Side-chain swaps in a minibinder against a Leptospira BolA family protein

The target was a BolA family transcriptional regulator from unclassified Leptospira, possibly a single domain: MRTTRIKNLLTDNFSPSKMEIIDFTNEHRGHSGQDGSDETHIRLHIGGEVFEDLTLLESHRRIQDCLKAEFASGLHALEIHILK

The starting design was a 94-residue minibinder: QELESLLEDFKWLFKMMQPKGASEEERMSQADIIKQIIVEELLHRSPEAEAKVEEYADKLDGLLKKHIKEGGEDWSEFFESNLDVLEELVAALQ

Modelled complex:
């Protein structure tokens, strides 16, 4: 599961105090996921002490870098919301 | 030079915010996030320039929404097509 991998990666790298991962791939009719690549559209809500000292640009950069392998393996959209 | 570095950061931002398969509503949400990131970064660097940043943020917001309305699906294309506005925004804070 992509969401499980993302959860584990973000937990390991950021120790977030708040995190919600939403798979909204089914809102995109015409997408067929048959082999575990279904989770192509992810909305992430994440908060934690690490982000309080970062600008939004830096926060997005670190999260995107952390998850770059998921983009290489079929993640099409990641919408990030940094919780303060 | 700091101007060039900031523009490269914005270029990267637009590249990473690729809206593949995104609905118009999702592209609007992404545009709001892009604007928030740019505004915050500029205010972090030049807090005394709030009024100027707000003026250009409104202009940027309009351009982002126009891009979406015209069927634009590529934020990197938006960056390249509107580089002059982004350069002007960053230069106004120098």
């Amino acid at each position: 599961m992509r969401t499980t991998r993302i959860k584990n990666l973000l937990t390991d790298n950021f120790s977030p105090s708040k995190m919600e991962i939403i798979d909204f791939t089914n809102e995109h009719r015409g997408h067929s996921g048959q082999d575990g690549s279904d989770e192509t559209h992810i909305r992430l809500h994440i908060g934690g002490e690490v982000f309080e000292d970062l600008t939004l640009l830096e926060s997005h950069r670190r999260i995107q870098d952390c998850l770059k392998a998921e983009f290489a393996s079929g993640l099409h959209a990641l919408e990030i919301h940094i919780l303060k | 030079q700091e101007l060039e570095s900031l523009l490269e950061d914005f270029k990267w931002l637009f590249k990473m915010m690729q809206p593949k398969g995104a609905s118009e509503e999702e592209r609007m949400s992404q545009a709001d996030i892009i604007k928030q990131i740019i505004v915050e970064e500029l205010l972090h660097r030049s807090p005394e320039a709030e009024a100027k940043v707000e003026e250009y943020a409104d202009k940027l917001d309009g351009l982002l929404k126009k891009h979406i309305k015209e069927g634009g699906e590529d934020w990197s294309e938006f960056f390249e097509s509107n580089l002059d506005v982004l350069e002007e925004l960053v230069a106004a804070l120098q």

The target site comprised a mostly helical patch (Thr55, Leu56, Leu57, His60, Arg61, Gln64), strand residues (His41, Arg43, Ala77 to His81), and nearby Phe24, His28 and His76. The binder met it with its first two helices and their connecting loop. All structures and binding effects were computed, and would need testing by experiment. Each candidate carried swaps in the working design, the best binder up to that point, and was compared with it.

(1) D9Y and E26R replaced binder Asp9, which touched target Leu57 and formed a salt bridge with Arg61, and binder Glu26, which lay against target Phe24 near the like-charged Glu27. In this variant, predicted recognition of the target was far poorer. No reliable complex emerged, and the swaps were dropped. Losing the salt bridge may have contributed, but neither swap was isolated.

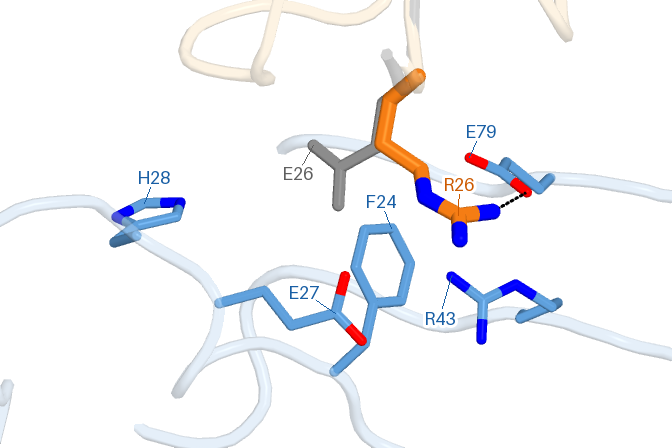
E26R is shown with the old side chain gray, the new one orange, and target Phe24, Glu27, His28, Arg43 and Glu79 blue. Here and below, any dashes link polar atoms that lie close in one sampled model; the text counts only contacts that most of the models share.

(2) L13F and K20M replaced Leu13 in helix 1, which grazed target Leu57, and loop residue Lys20, whose backbone hydrogen-bonded to target His41. Their predicted effect was to weaken binding, and neither was kept. Phe13 packed against target Leu57 and His60, but Met20 lost the hydrogen bond, which may have outweighed packing gained here and elsewhere.

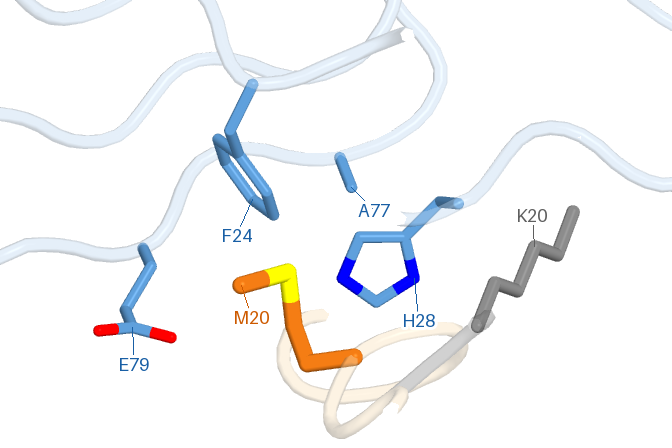
K20M is shown near target Phe24, His28, Ala77 and Glu79, with the old binder overlaid on the new pose.

(3) S23T and S29R replaced loop residue Ser23, which brushed target His28, and Ser29 in helix 2, which hydrogen-bonded to target Glu79. The modelled hold on the target tightened, and this became the working design. Thr23 rested against His28, while Arg29 formed a salt bridge with Glu79 despite the nearby positive charge of target Arg43. Either contact could explain the gain.

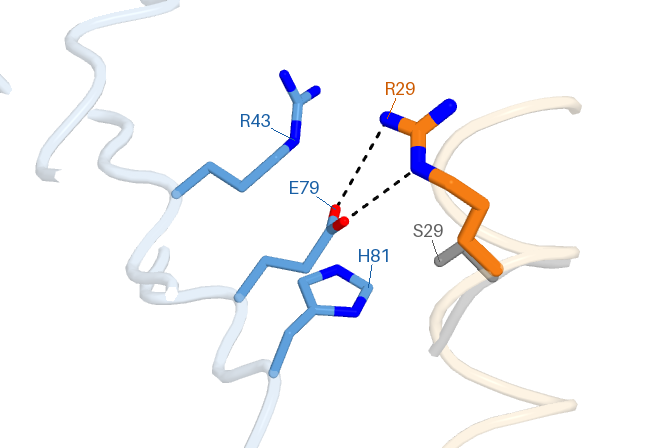
S29R is shown with target Arg43, Glu79 and His81.

(4) M17L and E40D replaced Met17 in helix 1, which had no stable contact, and Glu40 in helix 2, which touched target Thr55 and Leu56 and hydrogen-bonded to the latter's backbone. The candidate was a predicted improvement on the working design and replaced it. Asp40 kept both Leu56 interactions, and Leu17 grazed target His60 and Gln64. The shorter acid may have made the same bond with less flexibility to lose, although Leu17 could also have helped.

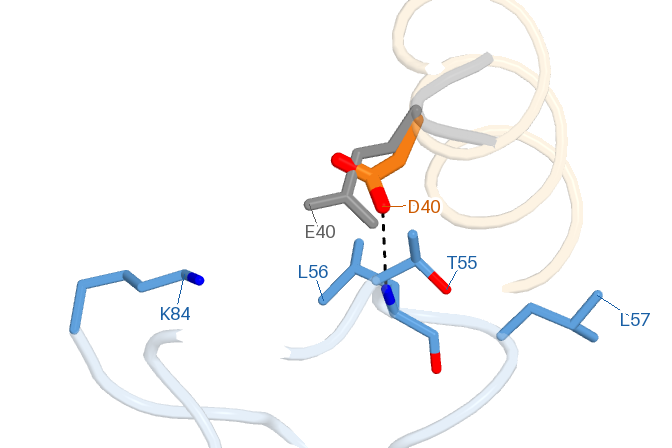
E40D is shown with target Thr55, Leu56, Leu57 and Lys84.

(5) K20M and Q30R replaced Lys20, which now touched target His76 and made backbone hydrogen bonds to it and His41, and Gln30 in helix 2, which hydrogen-bonded to the target Leu78 backbone. Predicted recognition was poorer, and the candidate was set aside. Both new residues made only glancing contact, and binder Pro19 and Gly21 lost contacts too, suggesting a less well seated loop.

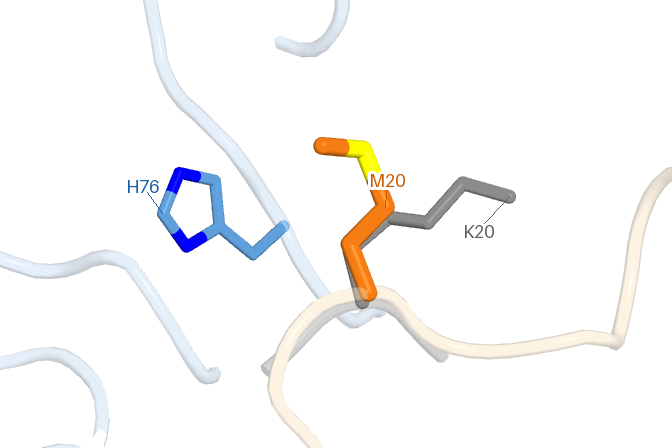
K20M is shown with target His76.

(6) M16A, G21D and I37V replaced Met16 in helix 1, which grazed target Gln64; loop residue Gly21, whose backbone hydrogen-bonded to target His41; and Ile37 in helix 2, which lay against target Leu56, Leu57 and His60. Together they strengthened predicted binding and were carried forward. Each position kept its contacts, while binder Trp12 gained packing against target His60, and binder Leu13 against target Leu57. Smaller side chains at 16 and 37 may have let helix 1 settle closer, though no swap could be credited alone.

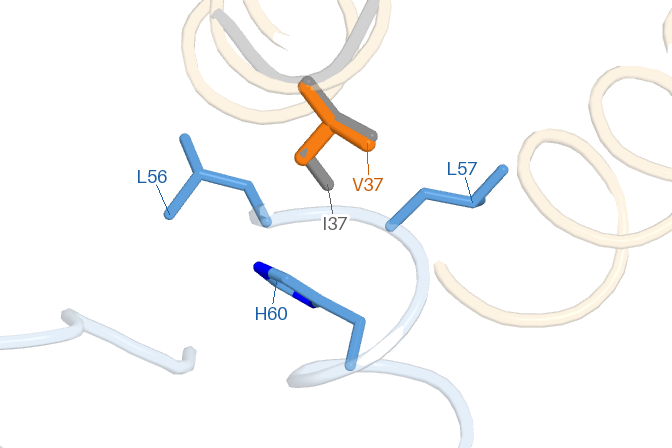
I37V is shown with target Leu56, Leu57 and His60.

(7) K11R, A49K and A57G altered binder helix 1, a loop and helix 3, at positions without lasting target contact. The modelled hold was essentially unchanged, and the working design stood. The new residues also stayed off the interface, which probably explained the result.

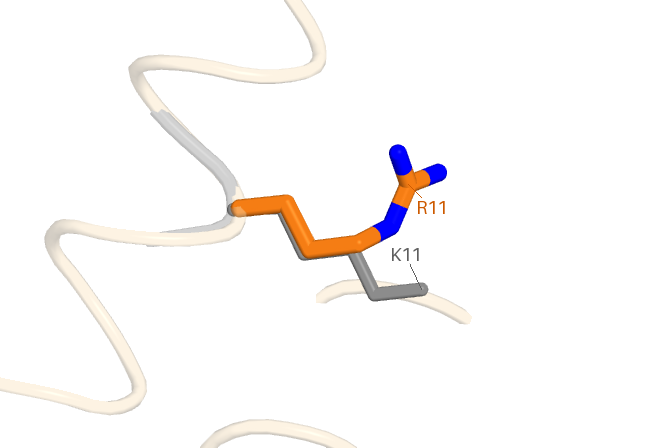
K11R is shown, with no target residue close enough to draw.

(8) A16H, A22N and D40A replaced Ala16, which brushed target Gln64; loop residue Ala22, which brushed target His28 and His41; and Asp40, which hydrogen-bonded to the target Leu56 backbone. The candidate was a large predicted regression and was discarded. His16 gained a backbone hydrogen bond to Gln64, but Ala40 lost the bond to Leu56, and binder Glu41 stopped packing against target Thr55. The missing carboxylate, or added bulk at 16 or 22, could have been responsible.

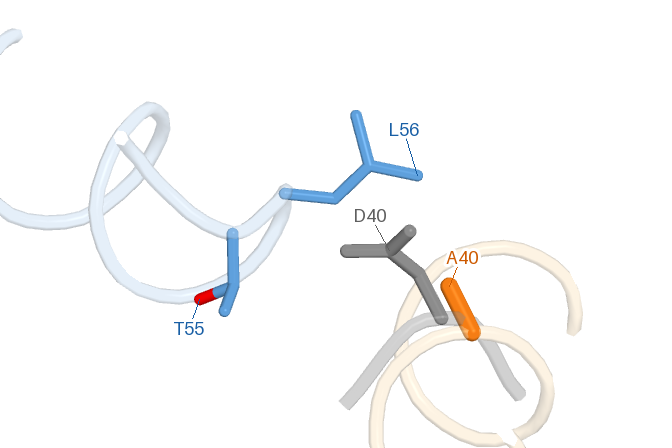
D40A is shown with target Thr55 and Leu56.

(9) A22G and Q36E replaced Ala22, lightly touching target His28 and His41, and Gln36 in helix 2, at the edge of target Leu56. They left predicted binding about as it was and were not adopted. Both positions remained peripheral. Target His41 lost a hydrogen bond with binder Lys20 and gained one with binder Asp21, perhaps an even exchange.

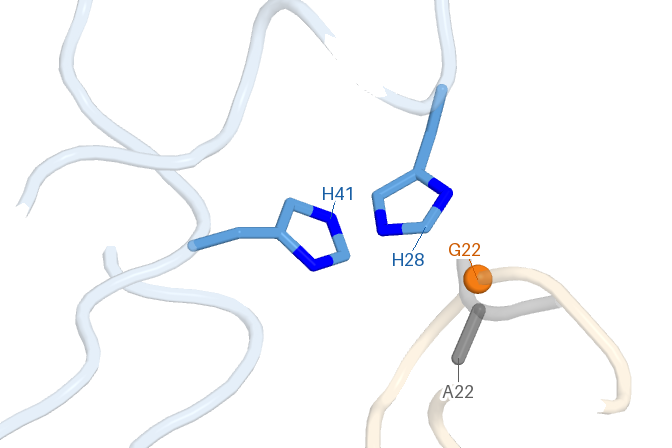
A22G is shown with target His28 and His41.

(10) L3Q and A57G replaced residues in binder helices 1 and 3 that did not engage the target. Predicted recognition was intact but no better, so the working design remained. Neither new residue made a stable contact, consistent with tolerance away from the site.

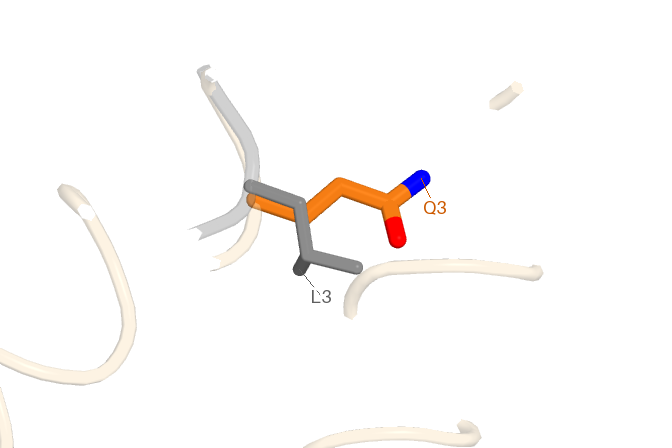
L3Q is shown, with no target residue nearby.

(11) E24K and Q36E, both in helix 2, replaced Glu24, which had no persistent contact, and Gln36, which grazed target Leu56. The modelled hold loosened, and the pair was dropped. Glu36 packed against Leu56 and Lys24 found no partner, while binder Pro19 lost its packing against target Ala77. Because Q36E had been tolerated in candidate 9, the charge reversal at 24 was the likelier cause, though the contacts did not show how.

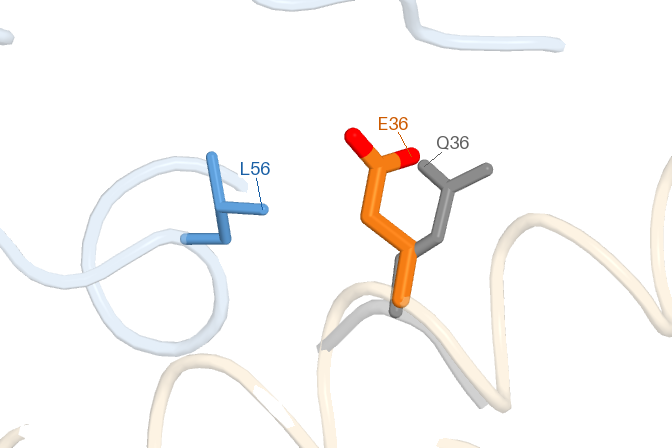
Q36E is shown with target Leu56.

(12) S5A and A22G replaced Ser5, off the interface in helix 1, and Ala22, beside target His28 and His41. The prediction showed no real change from the working design, which was retained. Neither new residue added contacts. As in candidate 9, a hydrogen bond to target His41 shifted from binder Lys20 to Asp21; Lys20 also bonded to the target Phe71 backbone. Position 22 apparently did not need its methyl group.

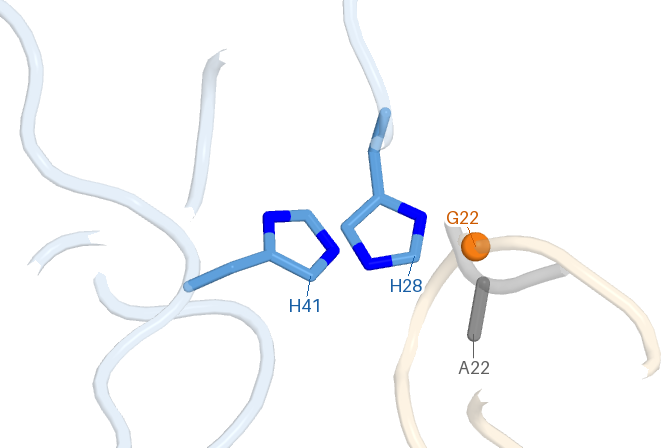
A22G is shown beside target His28 and His41.

(13) A16L and A22V enlarged two binder alanines, the first grazing target Gln64 and the second target His28 and His41. In this variant, predicted recognition was far poorer, and the alanines stayed. Leu16 packed against Gln64 and Val22 against His28, but binder Trp12 lost its packing against target His60, as did Pro19 against target Ala77. Together with candidate 8, this suggested that bulk at one or both positions displaced neighboring contacts.

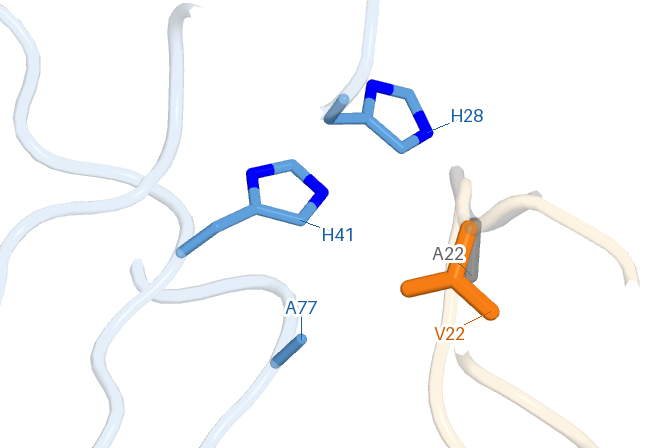
A22V is shown with target His28, His41 and Ala77.

(14) Y56L and V85L replaced residues in binder helices 3 and 4 that lacked stable target contacts. They left computed binding much as it was and were not kept. Both leucines also lay outside the interface, the likely reason.

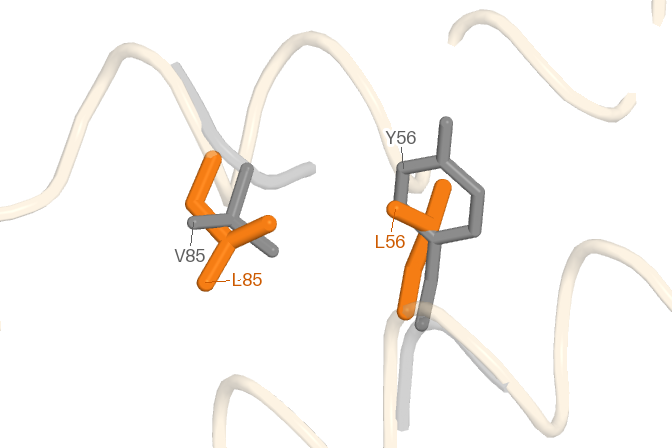
Y56L and V85L are shown, with no target residue nearby.

(15) E26W, Q30H and E41W altered helix 2. Glu26 had touched target Phe24 and hydrogen-bonded to His28, Gln30 had bonded to the target Leu78 backbone, and binder Glu41 had bonded to target Thr55. The modelled hold loosened greatly, and the candidate was rejected. Trp26 lay across target Phe24, His28, Ala77 and Glu79, His30 touched target Glu79, and Trp41 touched target Leu57, but none kept its hydrogen bond. Aromatic packing apparently could not replace those polar interactions.

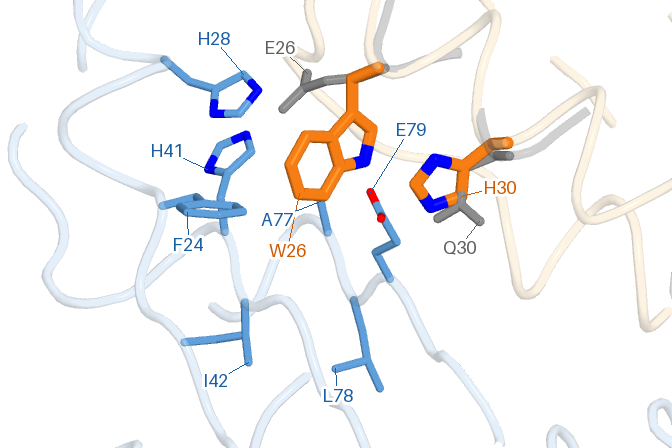
E26W and Q30H are shown with target residues including Phe24, His28, Ala77, Leu78 and Glu79.

(16) K20T and Q30R replaced Lys20, whose backbone bonded to target His41 and His76, and Gln30, which bonded to target Leu78 and touched Glu79. The candidate was a predicted regression from the working design and was dropped. Those hydrogen bonds disappeared, although Arg30 still touched Glu79, and binder Pro19 and Val37 lost some packing. The lost bonds were a plausible cause, but as in candidate 5, the two swaps could not be separated.

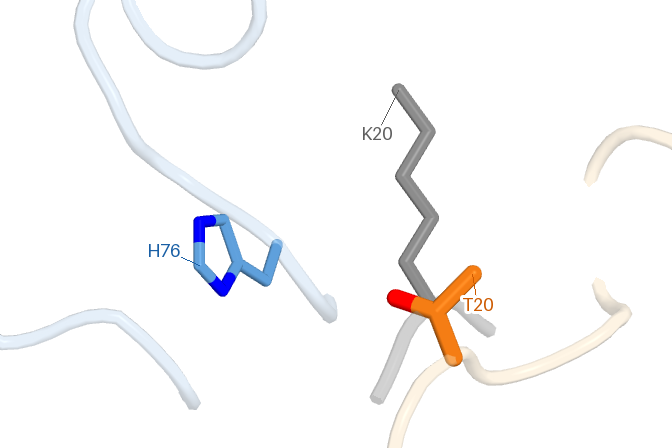
K20T is shown with target His76.

The best design was candidate 6, which carried M16A, M17L, G21D, S23T, S29R, I37V and E40D and was predicted to bind far better than the start: QELESLLEDFKWLFKALQPKDATEEERMRQADIIKQVIVDELLHRSPEAEAKVEEYADKLDGLLKKHIKEGGEDWSEFFESNLDVLEELVAALQ

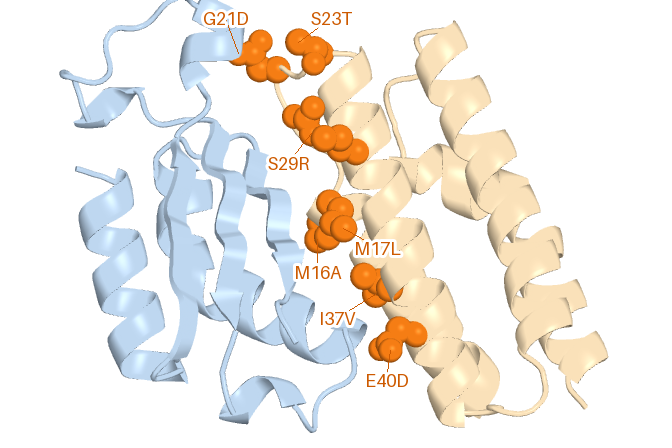
The final complex is shown with the target pale blue, the binder pale orange, and side chains that differ from the start as orange spheres.

Against this target, the predictions favored a nonpolar patch of binder Trp12, Leu13 and Val37 around target Leu57, bordered by polar partners. Binder Asp9 paired with target Arg61, and binder Arg29 with target Glu79. Binder Glu26, Gln30, Asp40 and Glu41 hydrogen-bonded to target His28, the Leu78 backbone, the Leu56 backbone and Thr55, respectively. In the binder loop, Pro19 rested on target Ala77, while Lys20 and Asp21 supplied backbone bonds to target His41, with Lys20 also holding His76. Because swaps came in groups, single-position preferences remained inferences. The predictions favored alanine at binder position 16 and alanine or glycine at 22. They disfavored candidates that enlarged those residues, replaced Lys20, reversed the charge at 24 or 26, or traded polar partners for aromatic bulk.